The target is the nitrogen regulatory protein GlnK2 from Halobacteria.

Target sequence: MSDADLPNDGGIKLVMAIIRPDKLADVKTALAEVGAPSLTVTNVSGRGSQPAKKSQWRGEEYTVDLHQKVKVECVVADTPAEDVADAIADAAHTGEKGDGKIFILPVENAIQVRTGKTGRDAV

Starting binder, a nanobody numbered sequentially along its chain: QVKLEESGGGLVQAGGSLRLSCAASGSTFPFSIMGWFRQAPGKEREFVADIRRYLGRTYYADSVKGRFTIYRDNYKNTVYLQMNSLKPEDTAVYYCNAKRSLYSPQYWGQGTQVTVSS

Predicted structure:
């Protein structure tokens, strides 16, 4: 069996998504449905094309240009990374600026700490 | 109200080609999954191919791999099935299928007849 016959061409992928915080629940559901329920979540702040917020303090105007987002990371071997990315995009979509972005990155190797398994078997 | 309208069916000789189209209306956003099923007389409806919205990952039934190509135009909310090297066993009514998400109800077109003569 060649690597081309395996999901992700026999490799490991990281699907990294920056999404709106209020879409996390929908994304978690979508990940379970696509067969890739494992995820890591990090609270982050970012700046993109989303308009800067204007705020006031004691009558002074100031600009808030970092926005709270959630980073979701999924490492996959047996589930096609593109199916995972599409599922997250569907679940996180609103159509407005600030919906975020999804990246698929190669993962060179993996180690399961408990067992010492490496590569695809560690995922 | 969502409607799926197929076109492009017809009669073709074995070894010929046809392209099916399915335009979706009544939705302001492209469906997550669009695809095709077919049903020959006296048989169960069977999966042919589908395609994902964003990255365009495709899936094919084994019986059509290498001969059929599915693709979509999200601006037109339209999915296409290019059918090459047609065989008499491809004769069936072909139904367009669409879902808004993995768990949403499926939408079906009325079907278009494809007949492949030997």
């Amino acid at each position: 069996m060649s690597d081309a016959d395996l999901p992700n061409d026999g490799g490991i992928k990281l699907v990294m998504a920056i999404i709106r915080p209020d879409k996390l629940a929908d994304v978690k559901t979508a990940l379970a449905e696509v067969g890739a329920p494992s995820l890591t979540v990090t609270n982050v702040s970012g700046r993109g094309s989303q308009p800067a917020k204007k705020s006031q303090w004691r009558g002074e105007e100031y600009t808030v240009d970092l926005h709270q987002k959630v980073k979701v990371e999924c490492v996959v071997a047996d589930t096609p990374a593109e199916d995972v990315a599409d599922a997250i995009a569907d679940a996180a979509h609103t159509g407005e600026k600030g919906d975020g972005k999804i990246f698929i990155l190669p993962v060179e190797n993996a180690i399961q700490v408990r067992t010492g398994k490496t590569g695809r078997d560690a995922v | 109200q969502v409607k799926l309208e197929e076109s492009g069916g017809g009669l073709v000789q074995a070894g010929g080609s046809l392209r099916l189209s399915c335009a979706a209306s009544g939705s302001t956003f492209p469906f997550s999954i669009m695809g095709w099923f077919r049903q020959a007389p006296g048989k169960e409806r069977e999966f042919v191919a589908d395609i994902r919205r964003y990255l365009g990952r495709t899936y094919y039934a084994d019986s059509v791999k290498g001969r059929f190509t599915i693709y979509r135009d999200n601006y037109k909310n339209t999915v296409y099935l290019q059918m090459n090297s047609l065989k008499p066993e491809d004769t069936a009514v072909y139904y367009c299928n669409a879902k808004r998400s993995l768990y949403s109800p499926q939408y079906w077109g009325q079907g278009t007849q494809v007949t492949v003569s030997s």

All structures and changes in binding described here are computed predictions, not measurements.

## Mutant 1: positions 54, 58 and 101

Our model suggests that Y54->W/T58->A/S101->Y enhances recognition of the target. In the starting binder, Y54 of CDR2 lies against the helical target residues D86, A89 and D90 and forms a backbone hydrogen bond with D86. The larger tryptophan keeps these interactions, adds a hydrogen bond to D90 and reaches the target's loop residue H93, which the binder's F29 no longer touches.

In CDR3, S101 has no lasting contact, whereas Y101 rests against the target's A30 and E33. Position 58 stays off the target with either side chain. Elsewhere, the binder's R57 gains a salt bridge to E82, and its Y103 gains a backbone hydrogen bond to E33 and contact with V34. Broader coverage by aromatic rings may explain the gain, but no single replacement can be credited. All three are carried forward.

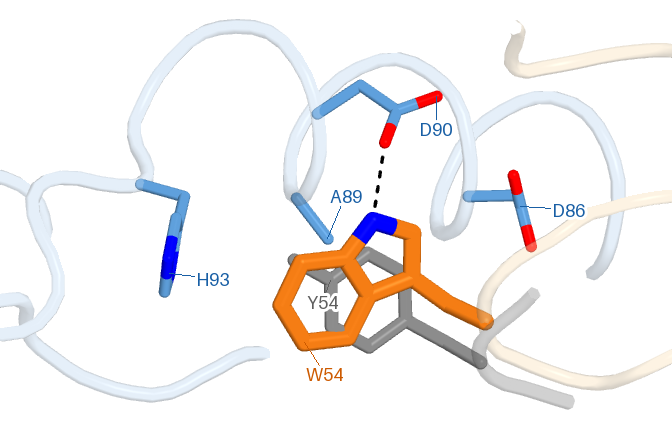
Y54->W beside D86, A89, D90 and H93, with the old side chain in gray, the new one in orange and target residues in blue. The close-ups each come from a single predicted structure, whose polar contacts are dashed; only those that persist from model to model count as bonds in the text.

## Mutant 2: position 53

If the best design so far is edited by R53->E, it is predicted to bind the target much less strongly. R53, in CDR2, forms a salt bridge with the target's D90. Glutamate puts a negative charge beside that aspartate, and the model finds no reliable bound arrangement. The lost bridge, perhaps aggravated by repulsion, is the likely cause. R53 stays.

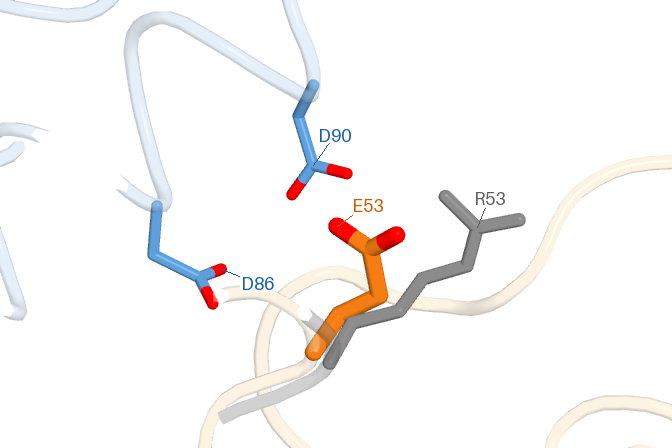
R53->E near the target's D86 and D90, with the mutant superimposed on the earlier design's pose.

## Mutant 3: position 52

R52->N renders the binder about as potent at binding the target as the best design so far, according to the prediction. R52, in CDR2, touches the target's D83 and D86 and forms a salt bridge with D83. The shorter, neutral asparagine still touches D86 and holds D83 through a hydrogen bond.

Meanwhile, the binder's R57 picks up a salt bridge to D83, which may compensate for the missing charge. CDR3 also trades contacts, losing some with the target's E33 and V34 and gaining others with D26 and D86. With no clear advantage, the replacement is not adopted.

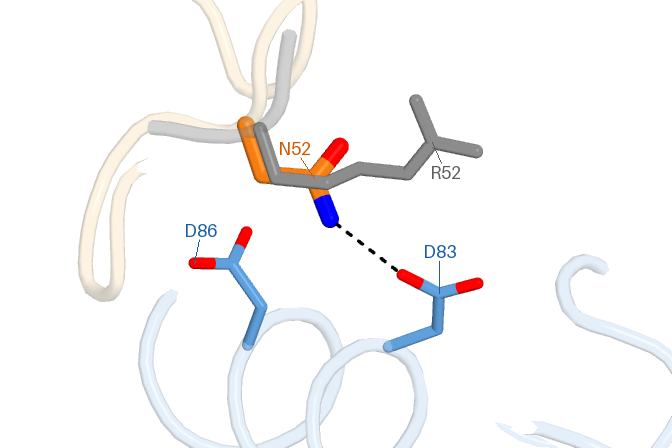
R52->N beside the target's D83 and D86.

## Mutant 4: position 53

Our model suggests that R53->G greatly hinders recognition of the target relative to the best design so far. Glycine removes the side chain that bridges to the target's D90, and no convincing complex emerges. Unlike glutamate, it brings no negative charge, so repulsion is not needed to explain a loss here. The arginine itself appears to matter, although glycine may also loosen the loop. R53 is again retained.

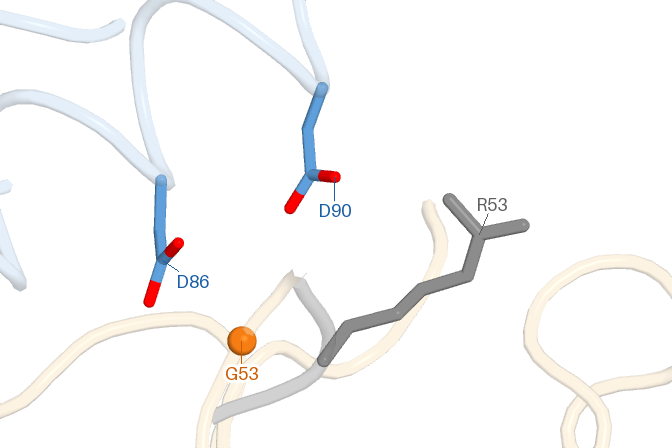
R53->G near the target's D86 and D90.

## Mutant 5: positions 32, 54 and 55

If the best design so far is edited by S32->Y/W54->R/L55->D, it is expected to bind far less strongly. The small S32 of CDR1 hydrogen bonds to the target's D86 and D90, W54 covers the surface from D86 to H93, and L55 lies against E82 with a backbone hydrogen bond to D86.

The mutant cannot be placed with confidence, so its contacts are unknown. Tyrosine may crowd the serine's site, arginine lacks tryptophan's broad ring, and aspartate brings negative charge to an acidic surface. Any of these could be responsible, and none is kept.

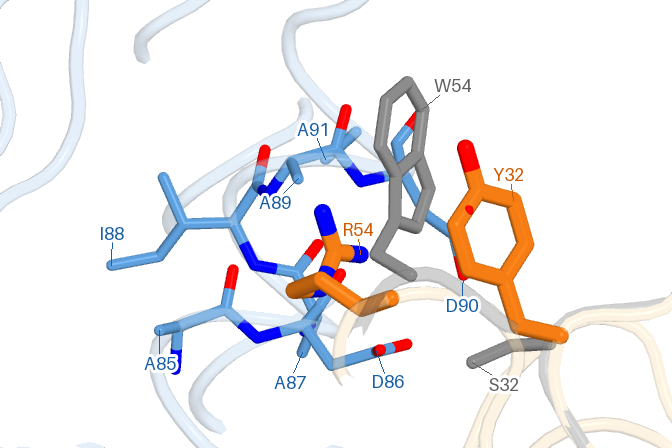
W54->R/S32->Y near the target's D86, A89 and D90, with the mutant overlaid on the earlier design's pose.

## Mutant 6: positions 53, 56 and 57

R53->S/G56->D/R57->A is predicted to render the binder far less potent than the best design so far. These CDR2 replacements remove the arginines that bridge to the target's D90 and E82, and put an aspartate where glycine only grazes D86. No reliable pose results. The loop probably loses its charge complementarity, but since replacing R53 alone is already so costly, this says little about positions 56 and 57. The mutant is discarded.

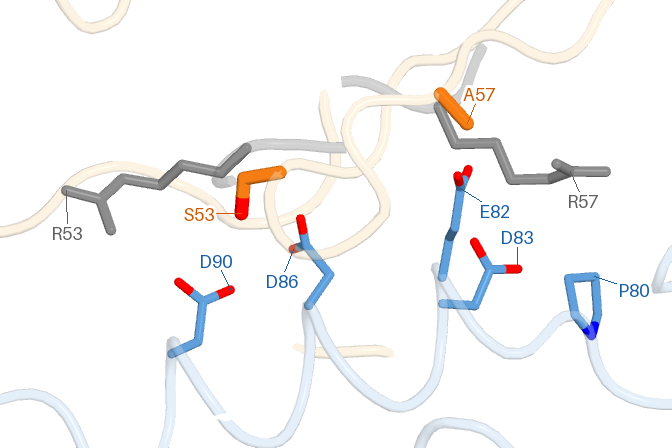
R53->S/R57->A near the target's E82, D83, D86 and D90, with the mutant superimposed on the earlier design's pose.

## Mutant 7: positions 32, 55 and 103

Our model suggests that S32->R/L55->I/Y103->G hinders recognition compared with the best design so far, and it leaves the binding geometry uncertain. Arginine might suit the target's D86 and D90 in charge, but it is much longer than the serine that hydrogen bonds to them. Isoleucine branches closer to the backbone than leucine, which could disturb the fit against E82 and D86. Glycine removes the ring of Y103, a CDR3 residue that lies along the target's E33, V34 and G35. These effects cannot be separated, and none of the replacements is adopted.

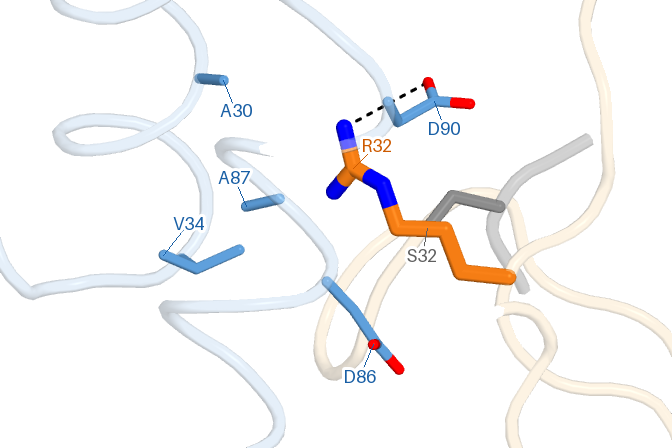
S32->R near the target's D86, A87 and D90.

## Mutant 8: positions 32, 52 and 55

If the best design so far is edited by S32->T/R52->H/L55->F, it is predicted to bind much less strongly. The binder's original residues meet the target at E82, D83, D86 and D90. Threonine keeps serine's hydroxyl but adds a methyl group, histidine is shorter than arginine and mostly uncharged, and phenylalanine is bulkier than leucine.

The model offers no dependable complex. Because asparagine is tolerated at position 52, lost charge alone is an unlikely explanation, and poor shape fit may contribute. The design is left unchanged.

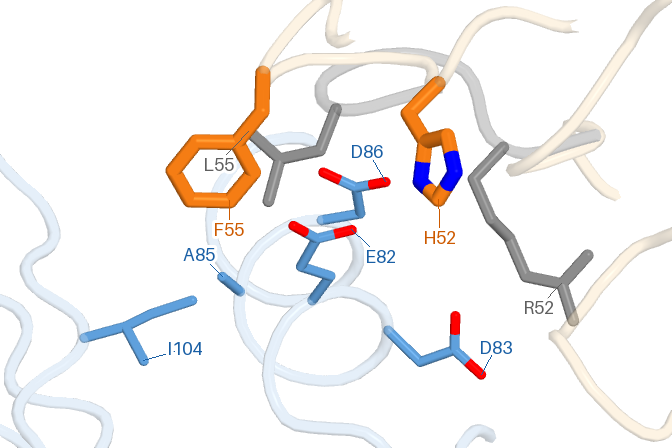
L55->F/R52->H near the target's E82, D83, A85 and D86.

## Mutant 9: positions 55, 57 and 102

L55->E/R57->P/L102->K renders the binder far less potent than the best design so far in the model, with no trustworthy pose. Glutamate places a negative charge where L55 touches the target's E82. Proline removes the salt bridge from R57 to that same residue and restricts the CDR2 backbone. In CDR3, lysine replaces a leucine that makes hydrophobic contact with the target's V34. Each is a plausible liability, and the set is rejected.

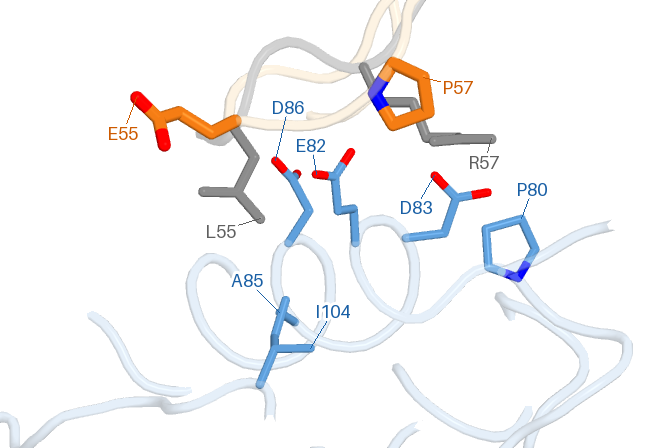
L55->E/R57->P near the target's P80, E82, D83 and D86, with the mutant overlaid on the earlier design's pose.

## Mutant 10: position 101

Our model suggests that Y101->S enhances recognition over the best design so far. The tyrosine rests against the target's A30 and E33, while the restored serine only brushes E33. The binder's Y103 and S104 also lose hydrogen bonds to E33, and Y103 leaves V34. In exchange, its F29 returns to H93 and its R57 gains a salt bridge to D83.

The local contacts do not explain the improvement, though the binder may settle better elsewhere. In this setting, the tyrosine is evidently not the source of the gain in mutant 1. S101 is carried forward with W54 and A58.

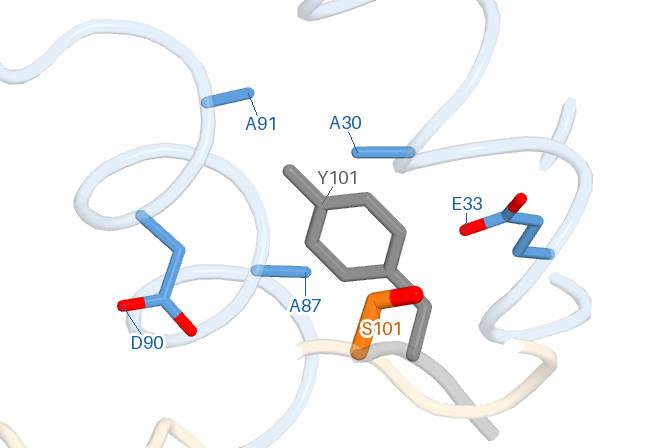
Y101->S near the target's A30, E33, A87 and D90.

## Mutant 11: positions 29, 52 and 53

If the best design so far is edited by F29->N/R52->Y/R53->H, it is expected to bind far less strongly. Asparagine removes the CDR1 ring that touches the target's H93, and neither tyrosine nor a largely neutral histidine is likely to reproduce the salt bridges to D83 and D90. The mutant has no well-defined placement. The loss of R53 could suffice to explain this, so the other replacements are hard to judge. None is kept.

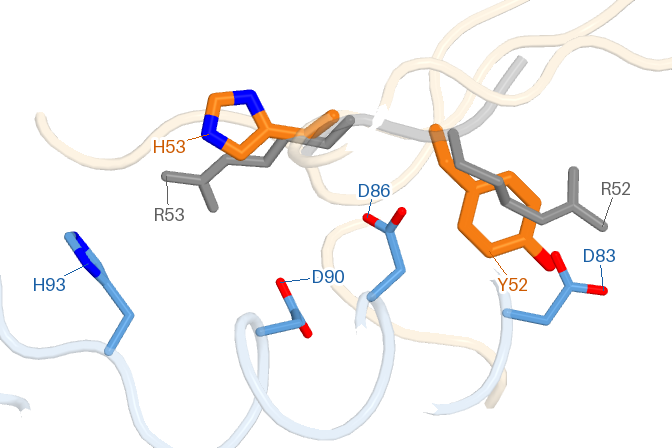
R52->Y/R53->H near the target's D83, D86, D90 and H93.

## Mutant 12: positions 101, 104 and 105

S101->Y/S104->A/P105->E is predicted to render the binder more potent than the best design so far. Where serine only brushes the target's E33, Y101 now contacts A30, V34, A87 and D90, spanning two helical stretches. This is a more hydrophobic setting than the ring has in mutant 1. The binder's L102 also gains contact with D26 and T29, while its W54 loses the hydrogen bond to D90 and its Y103 leaves E33.

Positions 104 and 105 make no persistent target contact before or after, yet they are all that distinguishes this sequence from mutant 1. One or both replacements probably let CDR3 present the tyrosine differently, perhaps because removing proline frees the backbone. All three are carried forward.

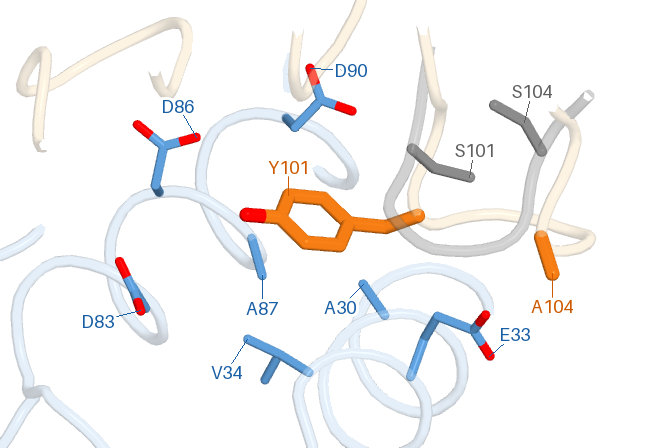
S101->Y/S104->A near the target's A30, V34, A87 and D90.

## Mutant 13: position 99

Our model suggests that K99->R greatly hinders recognition relative to the best design so far. This CDR3 replacement conserves charge, and neither side chain holds a contact with the target. Elsewhere, the binder's R57 loses its bridge to D83, Y101 leaves V34, W54 trades packing against D90 for a hydrogen bond, and Y103 regains E33. These shifts hint at an indirect effect on loop shape but do not account for so large a loss. K99 stays.

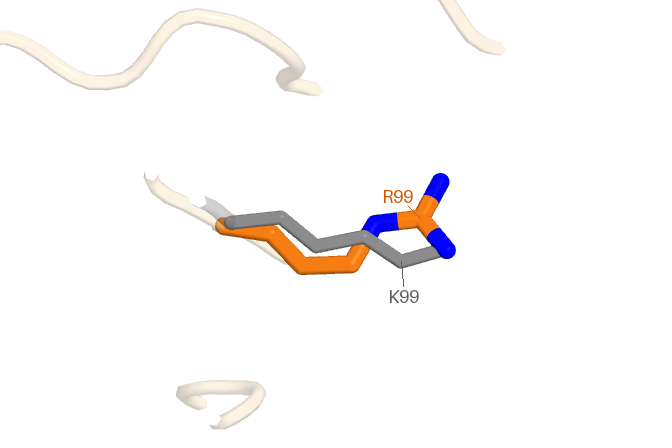
K99->R, with no target residue close enough to be drawn.

## Mutant 14: positions 54, 101 and 104

If the best design so far is edited by W54->Y/Y101->S/A104->S, it is predicted to bind much less strongly. All three replacements restore starting residues. Y54 keeps the contacts with the target's D86, A89 and D90 but falls short of H93. S101 gives up A30, V34, A87 and D90 and merely skims E33, while position 104 remains off the target.

The binder's L102 also loses D26 and T29, and its R57 loses the bridge to E82, although Y103 regains E33. Reduced coverage of both helical stretches is a reasonable explanation, but no single reversion can be blamed. The mutant is set aside.

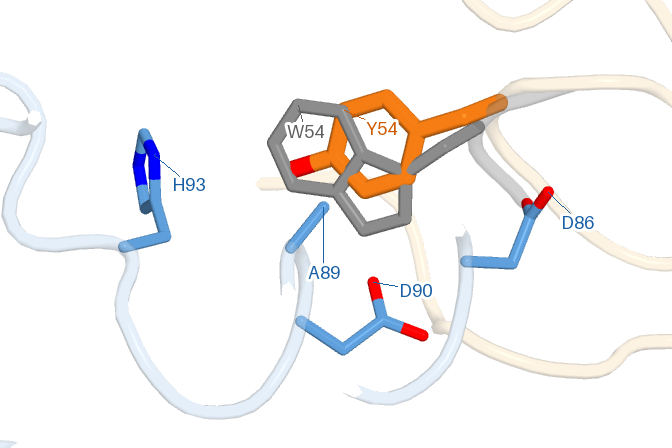
W54->Y beside the target's D86, A89, D90 and H93.

## Mutant 15: positions 53, 101 and 102

R53->Y/Y101->H/L102->T renders the binder less potent than the best design so far, by the model's estimate. Y53 only grazes the target's D86 and offers no salt bridge to D90. H101 keeps A87 and forms a backbone hydrogen bond with D90, but loses A30 and V34. T102 moves from D26 and T29 to A30 and A91, and the binder's S32 gains packing against D90. The new contacts apparently do not make up for the lost bridge and the smaller ring, and the replacements are not kept.

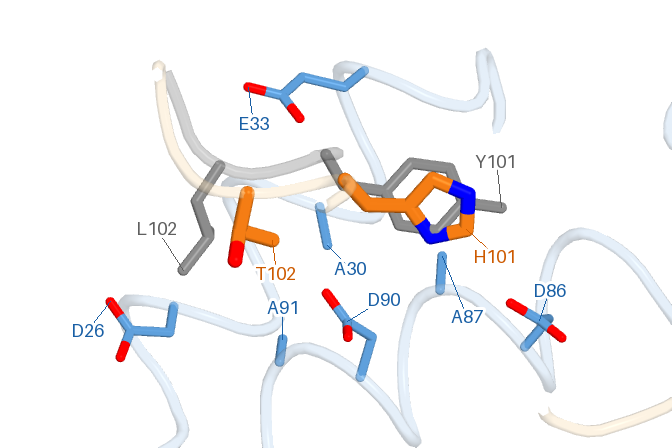
Y101->H/L102->T near the target's D26, A30, A87, D90 and A91.

## The resulting design

The best design overall is mutant 12, which carries Y54->W/T58->A/S101->Y/S104->A/P105->E. It is predicted to bind far more strongly than the starting nanobody, with moderate confidence in the modelled interface.

Final sequence: QVKLEESGGGLVQAGGSLRLSCAASGSTFPFSIMGWFRQAPGKEREFVADIRRWLGRAYYADSVKGRFTIYRDNYKNTVYLQMNSLKPEDTAVYYCNAKRYLYAEQYWGQGTQVTVSS

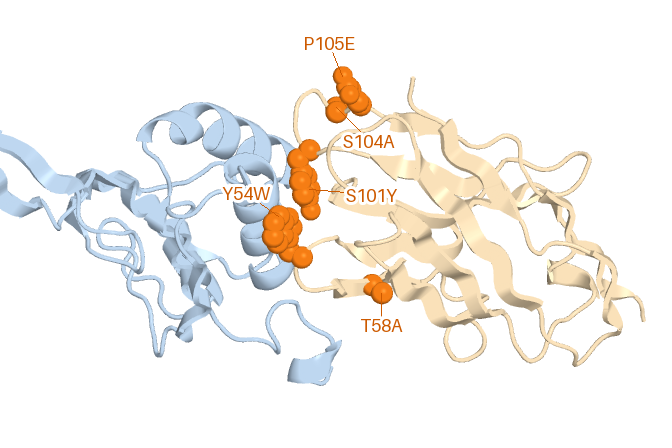
The whole final complex, with the target in pale blue, the binder in pale orange and side chains that differ from the start as orange spheres.

The predictions favor a binder that meets the target's acidic helix, from E82 to D90, with positive charges and hydrogen bond donors. Arginine at binder position 53, paired with D90, is the best supported requirement. R57 bridges to E82 and D83, while position 52 can meet D83 with arginine or asparagine. S32 hydrogen bonds to D90, Y59 to D83, and L55 rests against E82. Every mutant altering S32 or L55 fares worse, though always with other replacements present.

The predictions also favor large rings over the target's small or nonpolar residues: tryptophan at binder position 54, covering A89 and reaching H93, and tyrosine at 101, against A30, V34 and A87, with L102 beside D26 and T29. That tyrosine is favored in the loop containing A104 and E105, but not with the original serine and proline. The changes to avoid are replacing R53, probably adding acidic residues to the binding face of CDR2, and exchanging K99 for arginine, even though that position makes no steady contact with the target.